User: The target is a plasmid stabilization system protein from Agathobacter.

Target sequence: MKYNVDISPDAKKELNNYISGAMEFGSESVSKILDAFDECICILETTPNAGFDKLKYIPAKYKVIHLWKHYWMIFQIYEDEHCVKIDYVIDDRQNYGRFVH

Starting minibinder: MKKKEMVELLLNILNQMQEVFESFGEGIPYEELEKFLSSRQLRLLASFIKRNLEAFLEADDEEDDDSIFTPEEREKIEIYIKKLDKFLEKAQ

Folding the sequences together gives this model.
Amino acid sequence: MKYNVDISPDAKKELNNYISGAMEFGSESVSKILDAFDECICILETTPNAGFDKLKYIPAKYKVIHLWKHYWMIFQIYEDEHCVKIDYVIDDRQNYGRFVH
Amino acid sequence: MKKKEMVELLLNILNQMQEVFESFGEGIPYEELEKFLSSRQLRLLASFIKRNLEAFLEADDEEDDDSIFTPEEREKIEIYIKKLDKFLEKAQ
């Protein structure tokens, strides 16, 4: 009954940028992001409807879950395909509404 | 604590959260939690939800015109966090 979780090229790019920035602060910072990401994937695979429907400037079709610190994952659930697609990774301090549509 | 009791307590908290997050929990039936999640996965889910609520409070600026939550909703979120903490203490 696990959902298939896919991550978009845009979300992959933003996640990689976050990880690269965290490397400046050491391997423990990177490990925490990776652990948080793994936790997010576990939740999306089993109970993606535990995602939230509130964050500023996000169209109603999306759900959000917290990744780590100021970063969030924005996703959609495709029940017919039993699939979750992670469309964006955003920093809640940025003007992310410009990019999420 | 028995797994069945864990599921009942957690669902009660999640249902209350609909007062702030209207669509939250609609797709999470009792049967799915009990059948498909271990006790460890239920604790993980509760811990995850708590972390998300804390992050919402941190991200939301009460003084900003663009605030996500009303003061009443923030108070409710703080209550949900405390209930999840209590759940996690019992579920140990």

Reply: All structures and binding effects here are computed predictions, not measurements.

User: Binder Phe48, in helix 4, packs against target Glu39, Cys40, Ile43 and Ile65. Would Phe48Leu disrupt binding?

Reply: Yes, predicted binding is severely disrupted. Leucine keeps these partners except Glu39. It may fill the patch less well, though that small loss hardly explains so large a drop.

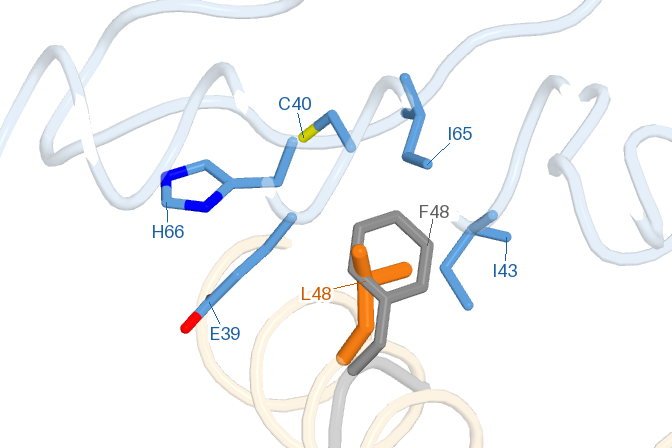
Phe48Leu near target Glu39, Cys40, Ile43 and Ile65, with the old side chain gray, the new one orange and target residues blue. These views use one predicted model apiece and draw its polar contacts as dashes; a bond that most other predictions lack is treated as absent in the text.

User: Phe56, on the same helix, contacts target Phe52, Lys54, Leu55, Val64 and Trp72. Can Phe56Val out-bind the starting design?

Reply: No, it is predicted to fall far short. Valine retains only target Phe52 and is probably too short to span this largely hydrophobic site.

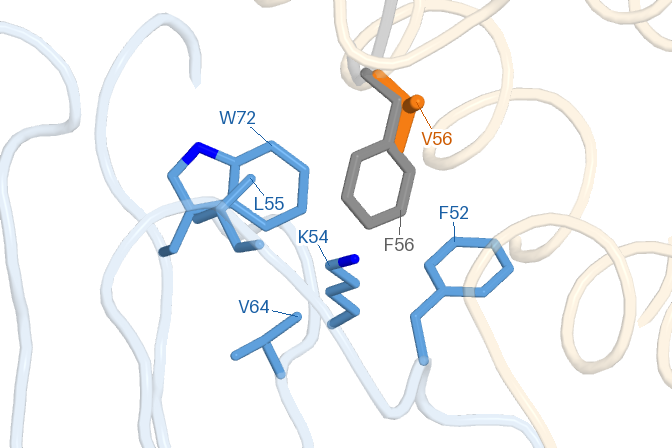
Phe56Val with target Phe52, Leu55, Val64 and Trp72.

User: In helix 4, Leu45 rests on target Ile43, Ile49 grazes target Phe52, and Ala55 meets target His66 and Trp72. How would Leu45Lys/Ile49Lys/Ala55Arg change the interaction?

Reply: It would weaken it greatly in the prediction, leaving no reliable pose. Long, charged side chains probably suit this nonpolar face poorly, but none can be blamed individually.

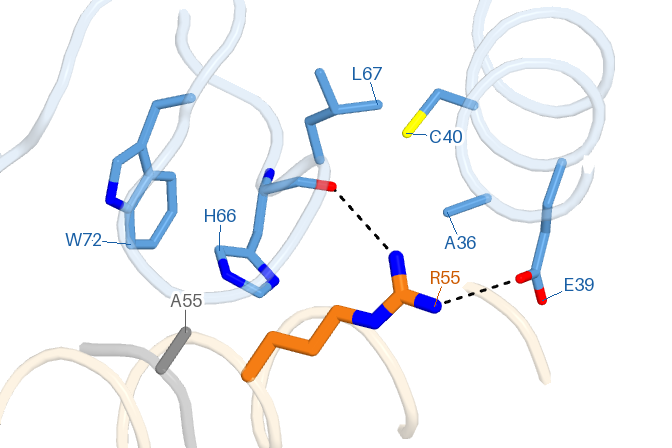
Ala55Arg with target His66, Leu67 and Trp72.

User: Asn52, also in helix 4, touches target Phe52 and His66 and hydrogen-bonds to the His66 backbone. Would Asn52Leu disrupt binding?

Reply: Yes, drastically: no dependable complex is predicted. Leucine is similar in size but has no polar group, so the loss of that bond is a likely cause.

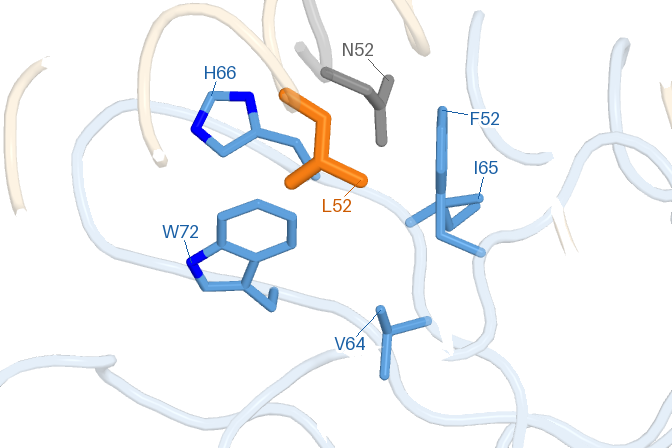
Asn52Leu, laid onto the earlier pose, with target Phe52 and His66.

User: Phe24 in helix 2 lies on target Ala50 and Phe52, Ala55 on target His66 and Trp72, and loop residue Phe69 on target Lys54. Can Phe24Trp/Ala55Gly/Phe69Leu beat the starting design?

Reply: No, predicted binding is much weaker. Tryptophan keeps its packing and bonds to the target's Ala50 backbone, but glycine and leucine only brush their partners, and binder Val20 and Ser23 lose backbone hydrogen bonds. These losses may together outweigh the gain.

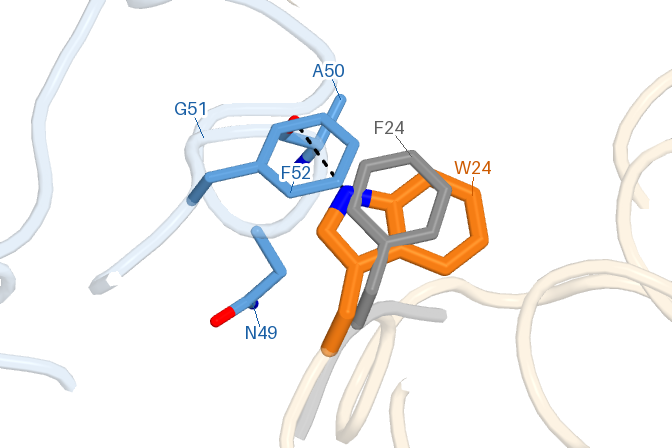
Phe24Trp with target Ala50 and Phe52.

User: Glu22 in helix 2 skims target Asp53, Phe56 fills its hydrophobic site, and Ala59 in helix 4 touches target Asp92. What would Glu22Pro/Phe56Tyr/Ala59Ile do to the interaction?

Reply: It likely wouldn't change the predicted strength. Tyrosine loses target Leu55 and Val64 but keeps the aromatic partners and bonds to the Lys54 backbone. Isoleucine gains target Trp72, while proline stays marginal. Gains and losses may cancel.

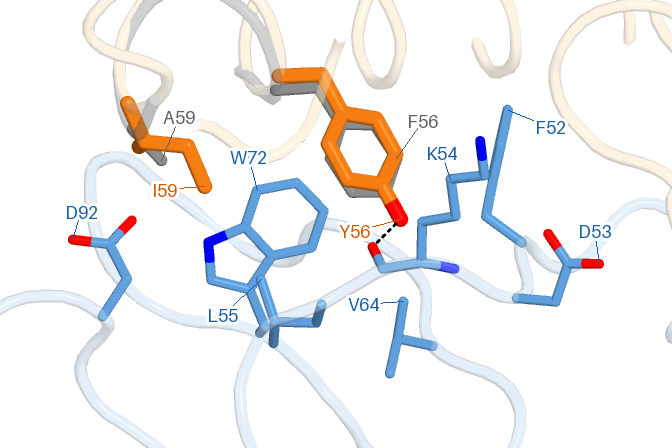
Phe56Tyr/Ala59Ile with target Phe52, Lys54, Trp72 and Asp92.

User: Loop residue Gly27 grazes target Asn49, Ala59 touches target Asp92, and Glu73 in helix 5 forms a salt bridge with target Lys54. Would Gly27Arg/Ala59Ser/Glu73Trp disrupt binding?

Reply: Yes, predicted binding collapses, with no trustworthy pose. Removing the salt bridge or the loop's flexible glycine could matter, but the causes cannot be separated.

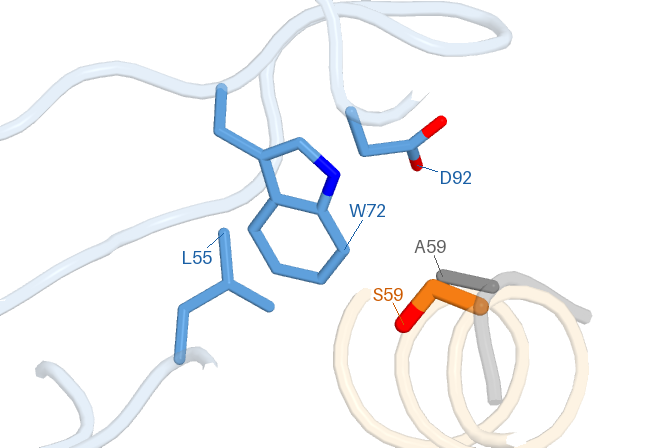
Ala59Ser with target Trp72 and Asp92.

User: Phe36 in helix 3 packs against target Met1. Can Phe36Asn out-bind the starting design?

Reply: Yes, it is predicted to, and it becomes the current lead. Asparagine makes no stable target contact, while binder Ser23 gains a bond to the target's Gly51 backbone and binder Leu44 and Leu45 lose packing. The binder may settle differently, but the contacts leave the gain unexplained.

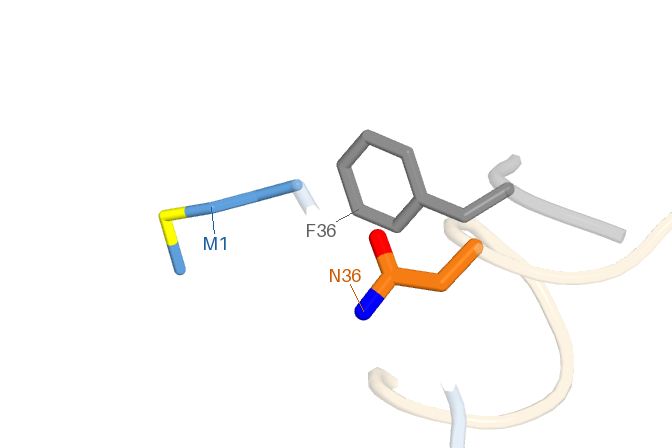
Phe36Asn with target Met1.

User: In this lead, Glu22 bonds through its backbone to target Asp53 and pairs with target Lys54. Phe48 covers its usual patch, and Phe69 has no steady partner. How would Glu22Gln/Phe48Ser/Phe69Val change the interaction?

Reply: It is predicted to weaken it. Glutamine loses the salt bridge, serine touches only target Ile43, and valine just reaches target Lys54. Lost charge pairing and hydrophobic cover could both contribute.

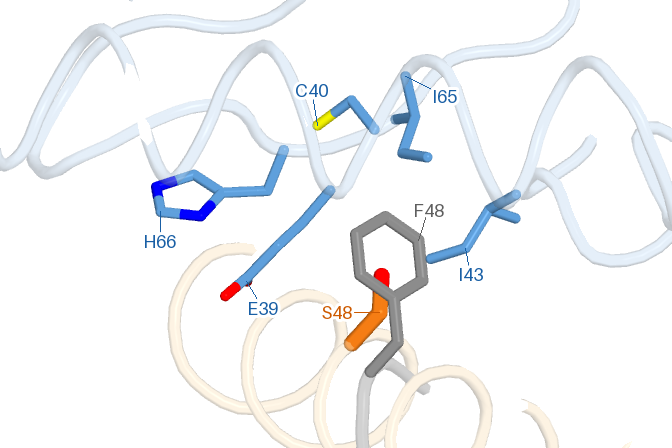
Phe48Ser with target Cys40, Ile43 and Ile65.

User: Leu44 in helix 4 now has no consistent target contact. Would Leu44Val disrupt binding?

Reply: No, predicted binding looks undisturbed. Valine only skims target Glu39, suggesting a peripheral position. The lead stays, as it does after any tie.

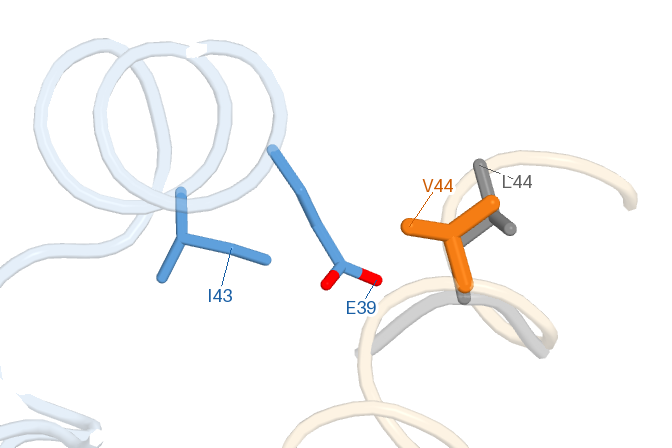
Leu44Val with target Glu39 and Ile43.

User: Arg51 in helix 4 makes a salt bridge with target Glu39 and hydrogen bonds to target His66 and Leu67. Can Arg51Asn out-bind the current lead?

Reply: No, it ties in the prediction, although asparagine keeps none of these contacts. Perhaps they gain little over interactions with water.

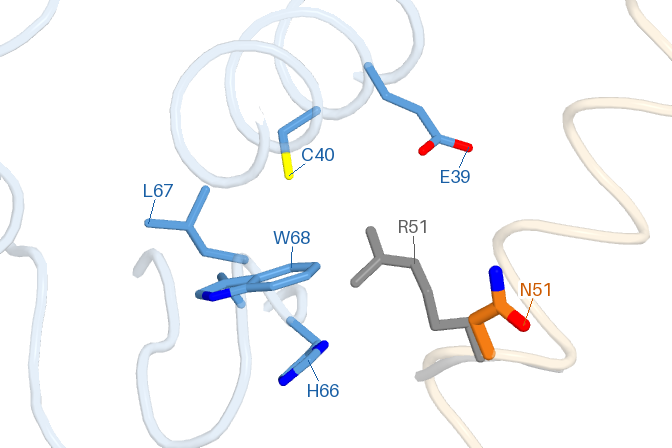
Arg51Asn with target Glu39, His66 and Leu67.

User: Phe48 covers its patch, Phe56 touches target Phe52, Leu55 and Trp72, and loop residue Ile68 meets target Tyr96. How would Phe48Val/Phe56Leu/Ile68Met change the interaction?

Reply: Probably very little, by the prediction. Valine holds target Ile43 and Ile65, leucine holds target Phe52 and Trp72, and methionine reaches target Leu55 and Lys56. Binder Leu44 and Leu45 pick up target Ile43, possibly compensating. Neither ring appears indispensable in this setting.

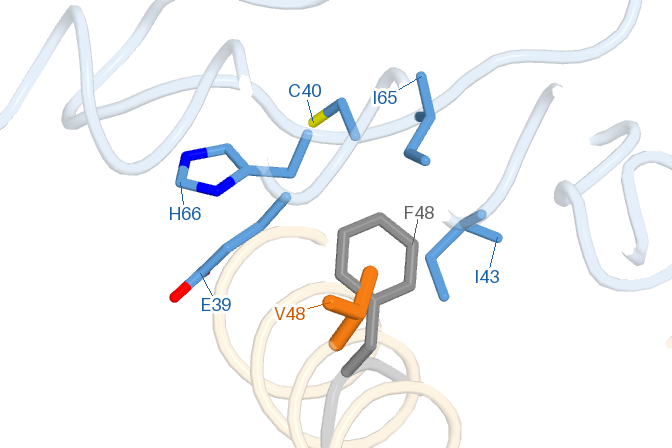
Phe48Val with target Ile43 and Ile65.

User: Met17 in helix 1 packs on target Phe52, Ser23 in helix 2 bonds to target Gly51 and Asp53, and Phe48 covers its patch. Would Met17Ile/Ser23Asn/Phe48Val disrupt binding?

Reply: No, predicted binding holds. Isoleucine only brushes its partner, asparagine keeps target Asp53 and trades Gly51 for Lys63, and valine again holds both target isoleucines. New packing by binder Leu44 may offset the losses.

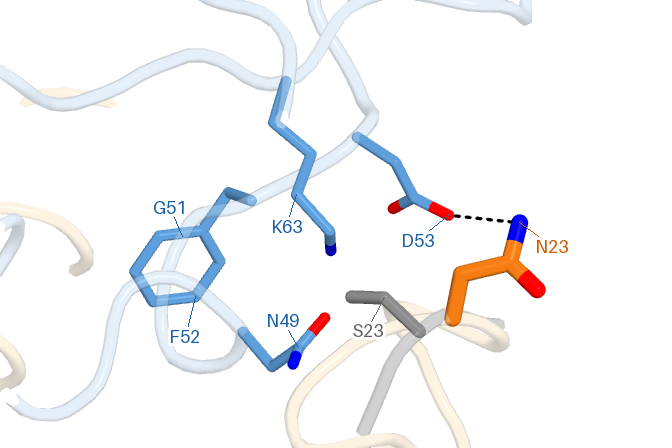
Ser23Asn with target Gly51, Asp53 and Lys63.

User: Loop residue Ile28 rests on target Ala50. Can Ile28Val outdo the current lead?

Reply: No, a tie is predicted. Valine keeps that contact, so the extra methyl group seems unnecessary.

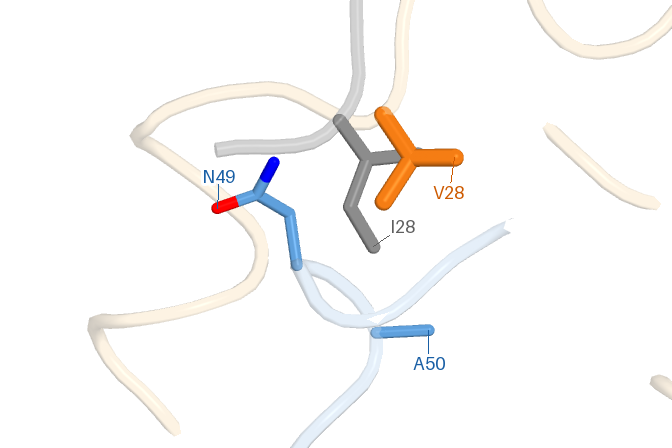
Ile28Val with target Asn49 and Ala50.

User: Loop residue Phe21 and helix 4's Leu53 contact target Phe52, while loop residue Leu37 lies on target Thr46 and Thr47. How would Phe21Met/Leu37Asp/Leu53Tyr change the interaction?

Reply: It would sharply weaken predicted binding. Tyrosine retains target Phe52, but methionine and aspartate make no lasting contact, and binder Ser23 and Phe24 lose contacts too. Thinner hydrophobic packing is a plausible joint cause.

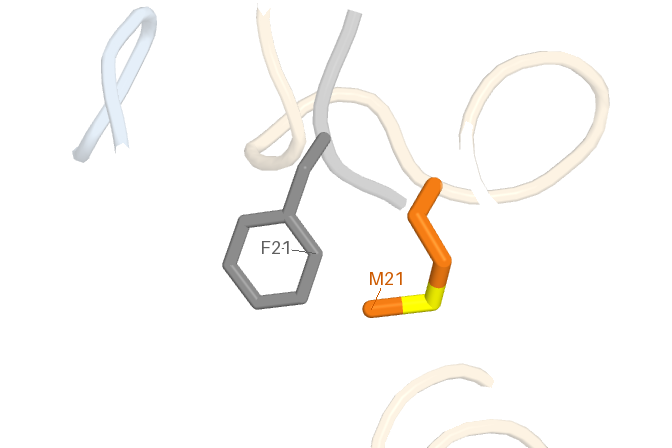
Phe21Met, with the old binder laid onto the new pose and no target residue close enough to draw.

User: Ser23 bonds to target Gly51 and Asp53, Ile49 grazes target Ala50 and Phe52, and Phe56 touches target Phe52, Leu55 and Trp72. Would Ser23Glu/Ile49Lys/Phe56Asp disrupt binding?

Reply: Yes, severely, with no credible pose predicted. Glutamate could repel target Asp53, and the other charges would face nonpolar surface. Ile49Lys was also in an earlier collapse, again with other substitutions.

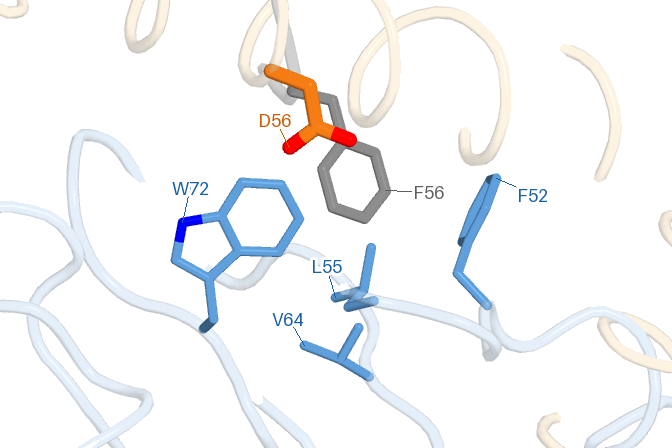
Phe56Asp, laid onto the earlier pose, with target Phe52, Leu55, Val64 and Trp72.

User: Glu32 in helix 3 lightly touches target Thr46. Can Glu32Arg out-bind the current lead?

Reply: No, they are predicted to be level. Arginine only skims target Tyr3 and Asn49, so charge probably matters little at this edge.

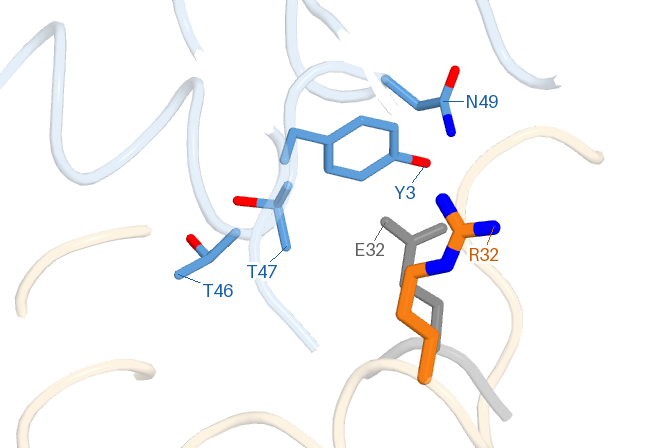
Glu32Arg with target Tyr3, Thr46 and Asn49.

User: Leu9 in helix 1 has no steady target contact, Ser23 bonds to target Gly51 and Asp53, and Ile68 meets target Tyr96. How would Leu9Ala/Ser23Asn/Ile68Met change the interaction?

Reply: It is predicted to strengthen it, making this the current lead. Asparagine bonds to the target's Gly51 and Asp53 backbone and packs on its Phe52. Methionine lies on target Leu55 and Lys56, binder Asp66 bonds to target Tyr57, and alanine stays clear. A closer grip on this loop may help, but Ser23Asn and Ile68Met each appeared in a tie, so no substitution earns sole credit.

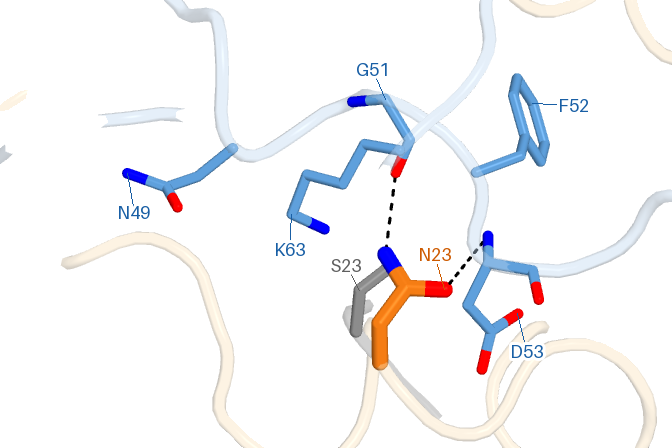
Ser23Asn with target Gly51, Phe52 and Asp53.

User: Asn52 still touches target Phe52 and His66 and bonds to the His66 backbone. Would Asn52Ser disrupt binding?

Reply: Yes, predicted binding drops steeply. Serine keeps only target Phe52, and binder Asn23 loses part of its hold. Together with the leucine result, this suggests the position needs both asparagine's reach and its polar group.

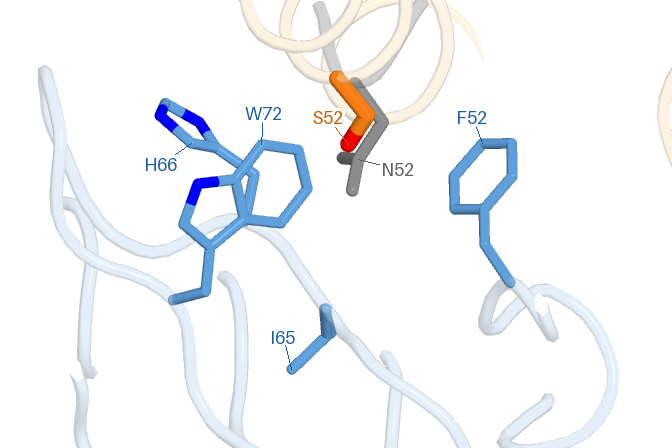
Asn52Ser with target Phe52 and His66.

User: Which design is best overall, and what does this target want?

Reply: The best predicted binder carries Leu9Ala/Ser23Asn/Phe36Asn/Ile68Met, and its interface is modelled with confidence.

Final sequence: MKKKEMVEALLNILNQMQEVFENFGEGIPYEELEKNLSSRQLRLLASFIKRNLEAFLEADDEEDDDSMFTPEEREKIEIYIKKLDKFLEKAQ

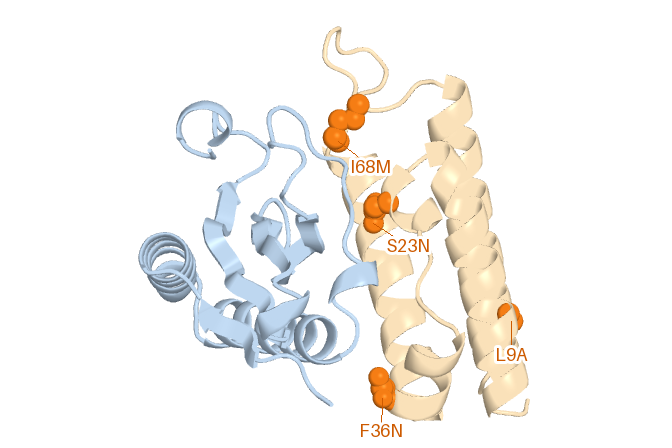
The final complex, with the target pale blue, the binder pale orange and side chains that differ from the start as orange spheres.

The predictions favor hydrophobic cover around target Phe52, supplied by binder Met17, Phe21, Phe24, Leu53 and Phe56, with Asn52 bonding to the target's His66 backbone. Position 56 suits a side chain long enough to reach target Trp72: phenylalanine or, in combined variants, tyrosine or leucine. Position 48 suits nonpolar packing on target Ile43 and Ile65. Phenylalanine is the safest choice, since leucine fares badly while valine is tolerated alongside other substitutions.

Along the target loop from Gly51 to Tyr57, the favored combination has a neutral hydrogen-bonding residue, Asn23, and a flexible hydrophobic one, Met68. Binder position 36 does better with asparagine than phenylalanine, while positions 28, 32, 44 and 51 accept the substitutions tried.

The predictions argue against replacing binder Asn52 or shortening Phe56 to valine. On the less direct evidence of combined variants, they also disfavor charges at the nonpolar binder positions 37, 45, 49, 55 and 56.